Student: The target is a DUF4936 domain-containing protein from Burkholderiales, possibly just one domain of it: MQMSQQWFIYYRIRAEDQAEVIQAVRAFQSALCERWPGLMAQVLRRADRQSELLTLMETYEFEPDRVADDPAWSAGGLPRDIEHAALTLAPWLQSARHTEEFVPCV

The starting binder is a nanobody, numbered sequentially along its chain: QVQLVEYGGGSVQAGGYLRLSCVASGSTFSSYDFGWYRQAPGKERELVASITNGGSTNYADSVKGRFTISRDNAKNTVYLQMNSLKPEDTAVYYCAAMPGGPFGYDYWGQGTQVTVSS

Predicted starting complex, target first:
Amino acid sequence: MQMSQQWFIYYRIRAEDQAEVIQAVRAFQSALCERWPGLMAQVLRRADRQSELLTLMETYEFEPDRVADDPAWSAGGLPRDIEHAALTLAPWLQSARHTEEFVPCV
Amino acid sequence: QVQLVEYGGGSVQAGGYLRLSCVASGSTFSSYDFGWYRQAPGKERELVASITNGGSTNYADSVKGRFTISRDNAKNTVYLQMNSLKPEDTAVYYCAAMPGGPFGYDYWGQGTQVTVSS
């Protein structure tokens, strides 16, 4: 069984834009999940208190039973699709988008 | 912990230029992203420019082509070169340091006033 890879993408936005940005992220995550069967996605907010800016985190991972059977994701297309979808966020970004890739410990 | 101090603010005529500096002390400078932000009276603080620890930059549309952010890791300093200044650029400018990971606190400088007269 192949280990499931997870992607974490974080960035800052203004607090006043929170609702609008989360709605946009959920919309493109829904579209990505339709394109990539078995993809699970969430958007999270850090529970910060002393910042002018909010930190959002997008998470992406595949259901374990889908990893070996979907050749499209093995070609690395998912990170590219995420980047393209996130271009709609540009007017709201208050920092770079940082991507981290993690795998489960064995 | 990171401490940030901004330098280089002041008054200038429209069409002029200024160079802001943000000197960082404390933890490892090279692992942080940095940004310049500004706040005009009665407005929300907004991103002007950012630079990642890897050197990638981003700019607000209102300053593209006029402002340049850069960093000098050897001097623990971030710069904002501001050319073709407009009265609309009048604001307090703040430097911020943001951890390279999803955790940890953002650090902010005290701000430096930039005033552009017509």
């Amino acid at each position: 069984m192949q280990m499931s890879q997870q992607w974490f993408i974080y960035y800052r936005i203004r607090a006043e834009d929170q609702a609008e940005v989360i709605q946009a992220v959920r919309a493109f995550q829904s579209a990505l999940c339709e394109r990539w069967p078995g993809l699970m996605a969430q958007v999270l907010r850090r529970a910060d208190r002393q910042s002018e800016l909010l930190t959002l985190m997008e998470t992406y991972e595949f259901e374990p039973d889908r990893v070996a059977d979907d050749p499209a994701w093995s070609a690395g297309g998912l990170p590219r699709d995420i980047e393209h979808a996130a271009l709609t966020l540009a007017p709201w970004l208050q920092s770079a988008r940082h991507t981290e890739e993690f795998v489960p410990c064995v | 912990q990171v401490q940030l101090v901004e330098y280089g603010g002041g008054s200038v005529q429209a069409g002029g230029y200024l160079r802001l500096s943000c000197v960082a002390s404390g933890s490892t400078f090279s692992s942080y992203d940095f940004g310049w932000y500004r706040q005009a009276p009665g407005k929300e603080r907004e991103l002007v420019a950012s630079i990642t620890n890897g050197g990638s930059t981003n700019y607000a549309d209102s300053v593209k082509g006029r402002f340049t952010i850069s960093r000098d890791n050897a001097k623990n300093t971030v710069y904002l070169q501001m050319n073709s200044l407009k009265p609309e650029d009048t604001a307090v400018y703040y430097c911020a340091a943001m951890p390279g990971g999803p955790f940890g606190y953002d650090y902010w400088g005290q701000g430096t006033q930039v005033t552009v007269s017509s």

Where do they meet?

Tutor: The site spans target strand residues Y10, R12, M57 and H98, with loop residues including R46, L53 and Q94. The binder uses CDR3, parts of CDR1 and CDR2, and its framework. All structures and outcomes here are computed, with each predicted complex scored at its interface; nothing is measured.

Student: What happens if we swap G to A at position 100, in the binder's CDR3?

Tutor: The candidate is level with the start, which remains the baseline. Either residue hydrogen-bonds to target Y10 through its backbone, and the added methyl makes no new contact.

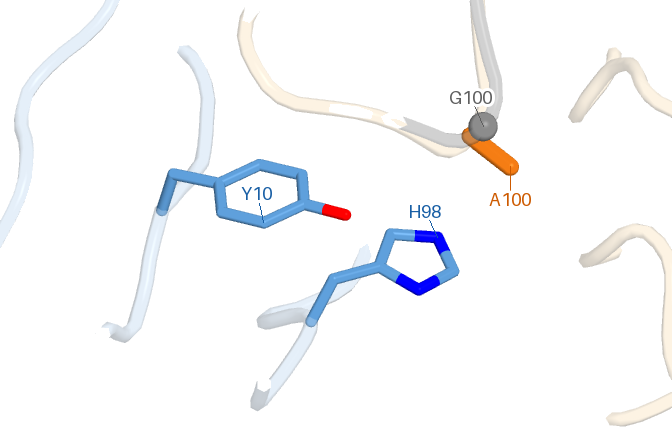
G to A at position 100 near target Y10 and H98, with the old side chain gray, the new one orange and target residues blue. Each close-up shows one of several predicted models, with close polar atoms joined by dashes; the discussion ignores those that don't recur across predictions.

Student: And F to H at position 103, in the same loop?

Tutor: That is inferior by the score. Binder F103 only grazes target R46, yet with histidine no reliable pose emerges. So faint a contact doesn't explain the loss.

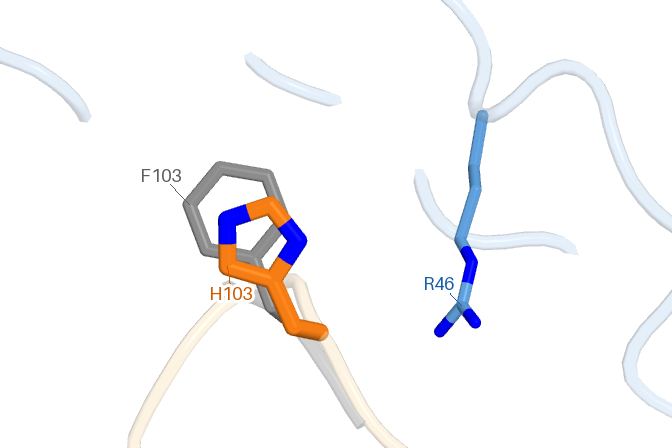
F to H at position 103, with target R46.

Student: Take G to R at position 54, in CDR2, with Y to D at position 105, in CDR3.

Tutor: This candidate is superior by the score and becomes the baseline. Neither original residue holds a steady contact, nor does the new R54. Binder D105, however, forms a salt bridge with target R46, which also gains a hydrogen bond to the backbone of binder F103. Pairing opposite charges plausibly helps, though neither swap is tested alone.

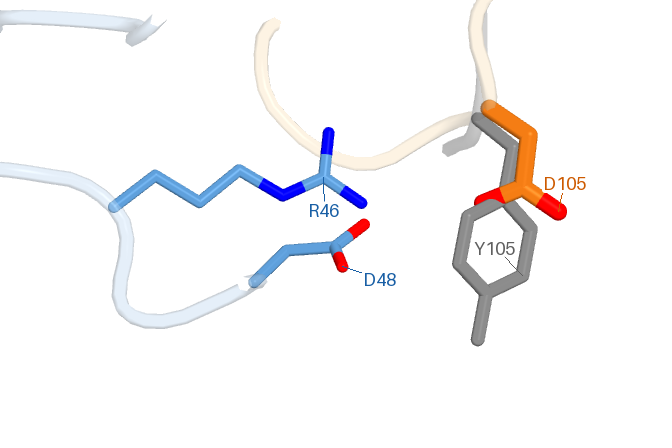
Y to D at position 105, with target R46 and D48.

Student: What about P to F at position 102?

Tutor: By the score, it is inferior. The proline rests against target Y10 and M57, and its backbone bonds to R46. Phenylalanine merely brushes Y10, and a new backbone bond from binder G101 to Y10 apparently can't compensate.

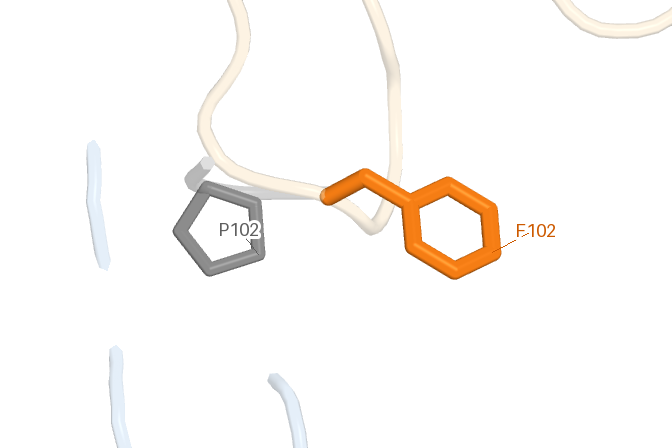
P to F at position 102, with the old binder laid onto the new pose and no target residue close enough to draw.

Student: Suppose we swap G to F at position 100.

Tutor: The score is essentially unchanged, so the baseline stays. Position 100 loses its backbone bond to target Y10, but binder G101 picks one up, which may even things out.

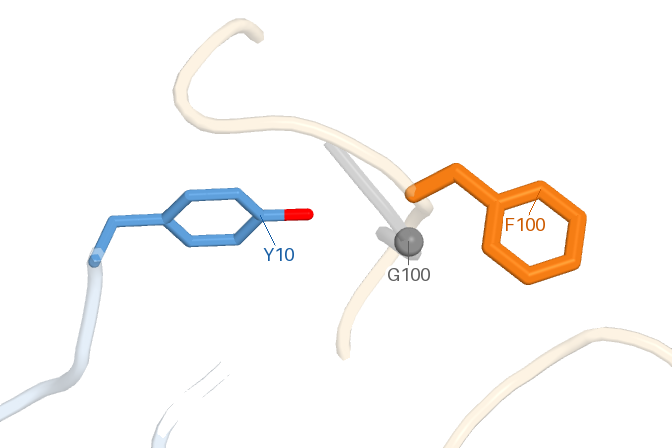
G to F at position 100, with target Y10.

Student: How about G to A at position 100, G to S at position 101 and D to S at position 106?

Tutor: Together they are superior by the score, and all are carried forward. Binder A100 keeps the bond to target Y10. Position 101, previously a glancing contact, now makes backbone bonds to Y10 and R12. Binder P99 gains one to R12 and binder R45 to R14, while M98 settles against target L53.

There are costs: position 106 gives up its salt bridge to R12 and its bond to S51, and binder Y37, L47 and F103 each lose a contact. The new backbone bonds may outweigh these, but no single swap can take the credit.

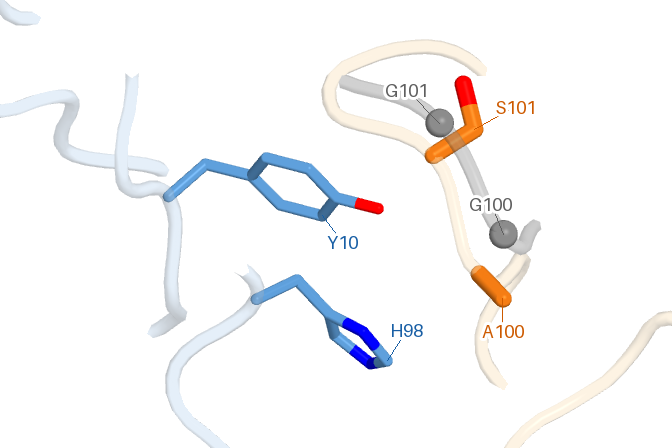
G to A at position 100 and G to S at position 101, with target Y10 and H98.

Student: Now D to N at position 33, in CDR1, with S to D at position 101?

Tutor: The pair is far inferior by the score. In the baseline, binder D33 hydrogen-bonds to and lies against target H98, while S101 holds Y10 and R12. The candidate has no dependable pose, and either swap could be responsible.

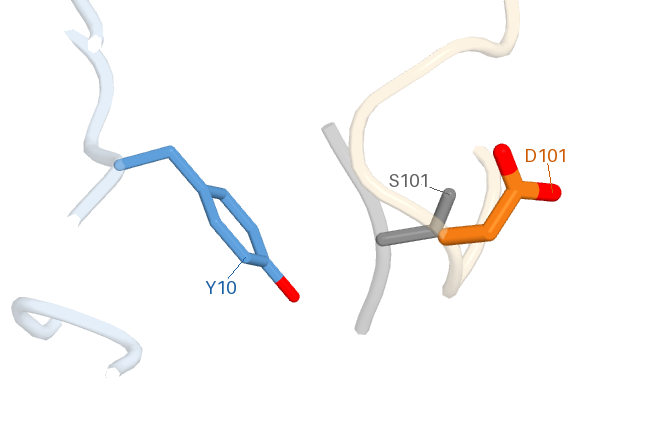
S to D at position 101, with target Y10.

Student: And D to S at position 33, with F to V at position 103?

Tutor: Also far inferior by the score. The swaps remove the carboxylate facing target H98 and the ring skimming R12 and R46, and the prediction can't place the binder with confidence.

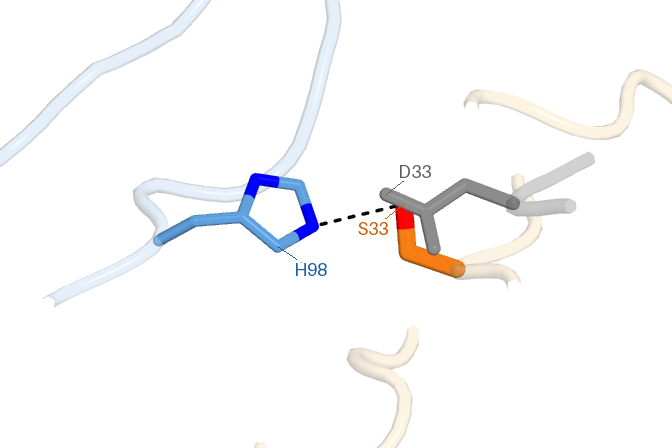
D to S at position 33, with target H98.

Student: What does D to N at position 33 do alone?

Tutor: By itself it is far inferior by the score, again without a trustworthy pose. Asparagine is about aspartate's size but neutral, which suggests that the contact with target H98 needs the charged carboxylate. Losing it could account for both preceding results too.

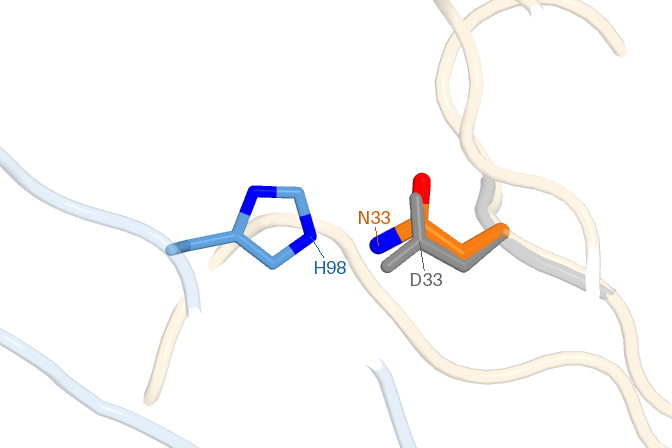
D to N at position 33, with the variant laid onto the earlier design's pose beside target H98.

Student: Consider T to V at position 52 and N to A at position 53, in CDR2, plus P to M at position 99.

Tutor: This candidate comes out inferior by the score. Binder V52 still leans on target H98, and M99 keeps the backbone bond to R12; A53 loses only a faint touch on H98. Binder F103 and G104 even gain backbone bonds, and D105 regains the R46 salt bridge, absent from the current baseline. The contacts don't explain the decline.

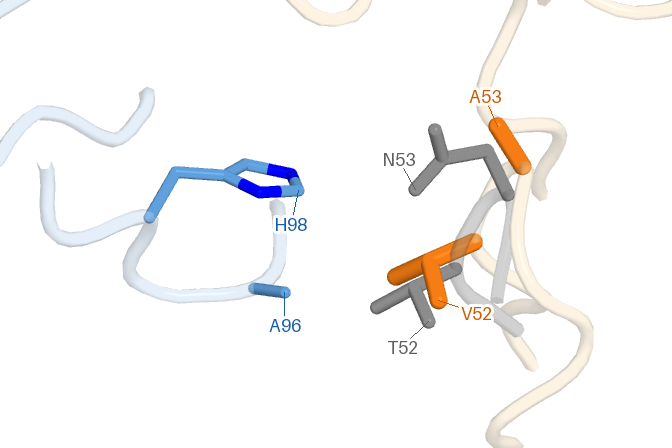
T to V at position 52 and N to A at position 53, with target A96 and H98.

Student: S to R at position 101, with F to W at position 103?

Tutor: Inferior by the score. Arginine preserves the backbone bonds to target Y10 and R12, and tryptophan only skims R12 and R46, as phenylalanine does. Elsewhere, binder M98 leaves target L53 and binder W108 leaves target E52, so the extra bulk may shift the fit.

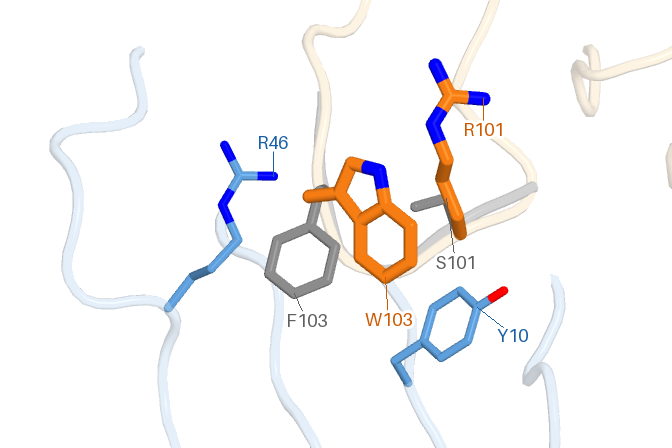
S to R at position 101 and F to W at position 103, with target Y10 and R46.

Student: What of A to F at position 100, S to F at position 101 and D to S at position 105?

Tutor: The combination is far inferior by the score, and no convincing pose remains. Binder D105 has no steady contact to lose, but A100 and S101 both bond to target Y10. One phenylalanine at 100 is tolerated in an earlier baseline; adjacent rings may crowd the loop.

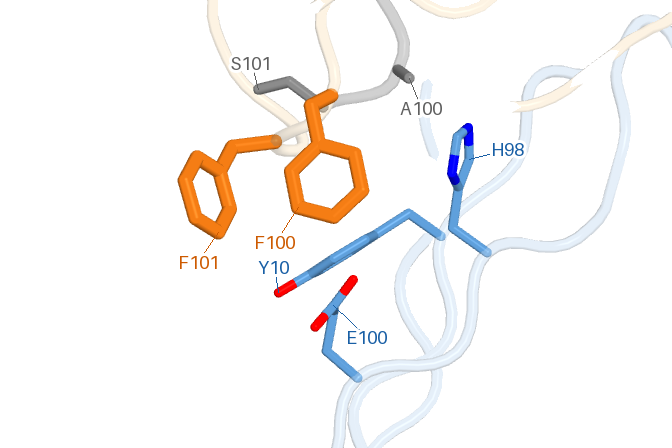
A to F at position 100 and S to F at position 101, with target Y10, H98 and E100.

Student: And S to R at position 101, with G to K at position 104?

Tutor: By the score, that is far inferior, and the pose becomes uncertain. Binder R101 can keep its backbone bonds, as we saw, so suspicion falls on the lysine. It replaces a glycine whose backbone bonds to target R46, adding bulk and positive charge near an arginine.

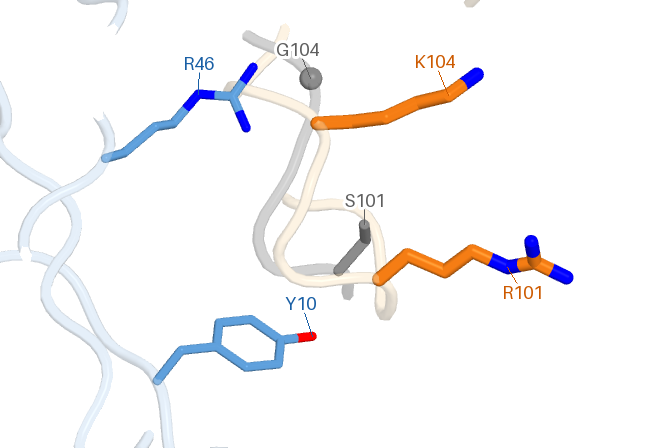
S to R at position 101 and G to K at position 104, with target Y10 and R46.

Student: How does P to E at position 102 fare?

Tutor: It is far inferior by the score, with no credible pose. An acid might seem suited to the nearby target arginines, but it replaces the ring nestled against Y10 and M57. Since phenylalanine also loses ground here, proline's compact shape and rigid backbone probably both matter.

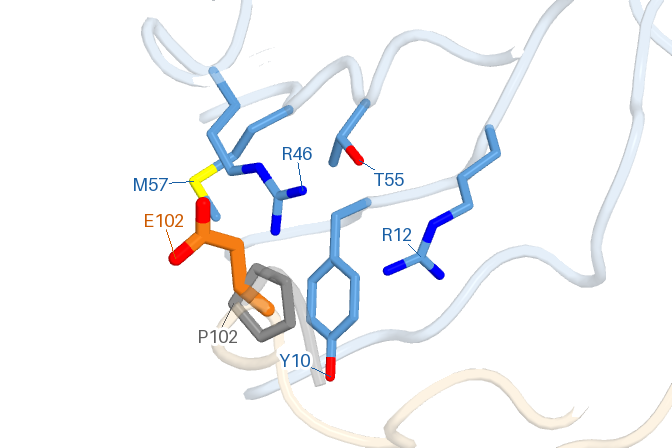
P to E at position 102, with target Y10, R12, R46, T55 and M57.

Student: Take M to L at position 98, F to Y at position 103 and D to E at position 105.

Tutor: The score hardly moves, and the baseline stands. Binder position 98 trades target L53 for S95, Y103 sits more firmly against target R46, and E105, like the aspartate, finds no steady partner. These conservative swaps seem to rearrange contacts without net gain.

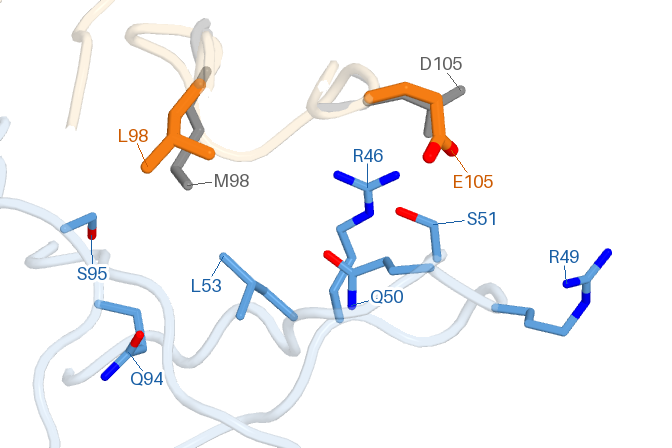
M to L at position 98 and D to E at position 105, with target R46, R49, Q50, S51, L53, Q94 and S95.

Student: S to W at position 101?

Tutor: Tryptophan is inferior by the score. It keeps the backbone bond to target R12 but loses the one to Y10, perhaps because its bulk displaces the loop.

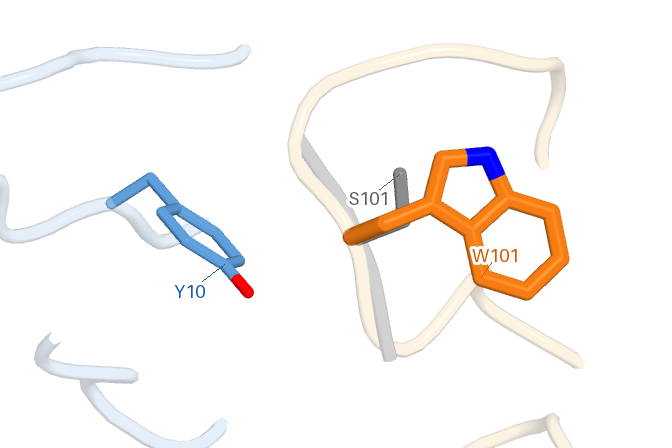
S to W at position 101, with target Y10.

Student: What about G to S at position 104?

Tutor: That small swap is far inferior by the score. Its backbone bond switches from target R46 to R12, binder P102 loses its own bond to R46, and binder M98 leaves target L53. Taken with the lysine result, this suggests the loop needs a shape that glycine adopts most easily.

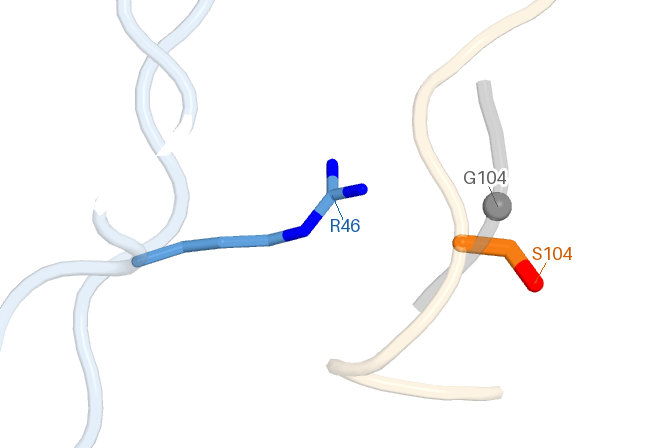
G to S at position 104, with target R46.

Student: And M to I at position 98?

Tutor: Isoleucine is superior by the score and becomes the baseline. Binder position 98 moves from target L53 to lie against R12, while binder D105 gains contact with target Q50. The stiffer, beta-branched side chain may steady the base of CDR3.

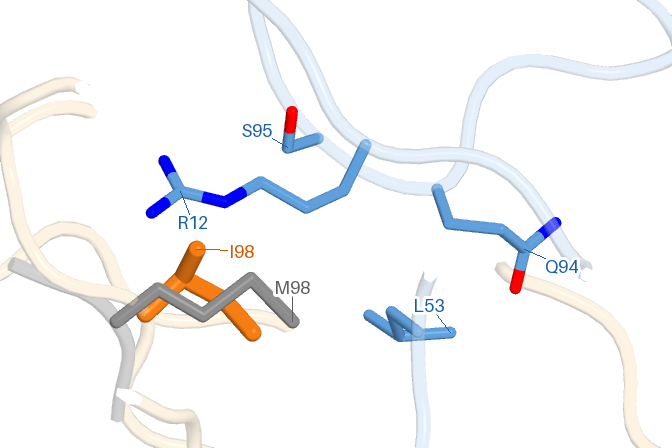
M to I at position 98, with target R12, L53, Q94 and S95.

Student: Which design is best overall?

Tutor: That one, carrying R54, I98, A100, S101, D105 and S106. It is far superior to the start by the score, though its predicted interface is only moderately confident and real binding is unknown.

Its sequence is: QVQLVEYGGGSVQAGGYLRLSCVASGSTFSSYDFGWYRQAPGKERELVASITNRGSTNYADSVKGRFTISRDNAKNTVYLQMNSLKPEDTAVYYCAAIPASPFGDSYWGQGTQVTVSS

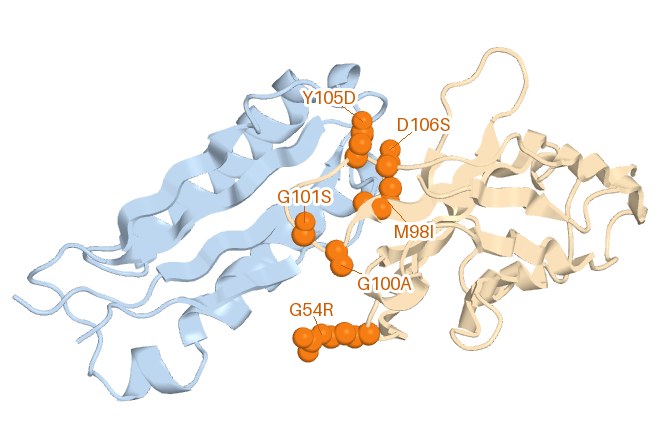
The whole final complex, with the target pale blue, the binder pale orange and side chains that differ from the start as orange spheres.

Student: So what does this target want from a binder?

Tutor: The predictions favor a CDR3 whose backbone, from 99 to 104, hydrogen-bonds to target Y10, R12 and R46. That goes with small residues at 100 and 101, proline at 102 against Y10 and M57, glycine at 104, and isoleucine at 98 against R12. Phenylalanine suits 103, and tyrosine appears tolerated.

They also favor aspartate at binder 33, facing target H98. Aspartate at 105 ends up beside target Q50 and S51, though its benefit is never isolated. The framework adds support, with Y37 and L47 on target Q94, and E44, R45 and W108 on target R14, E52 and L53.

The swaps to avoid, on these predictions, are neutralizing D33, replacing P102 or G104, and putting bulk at 101 or histidine at 103.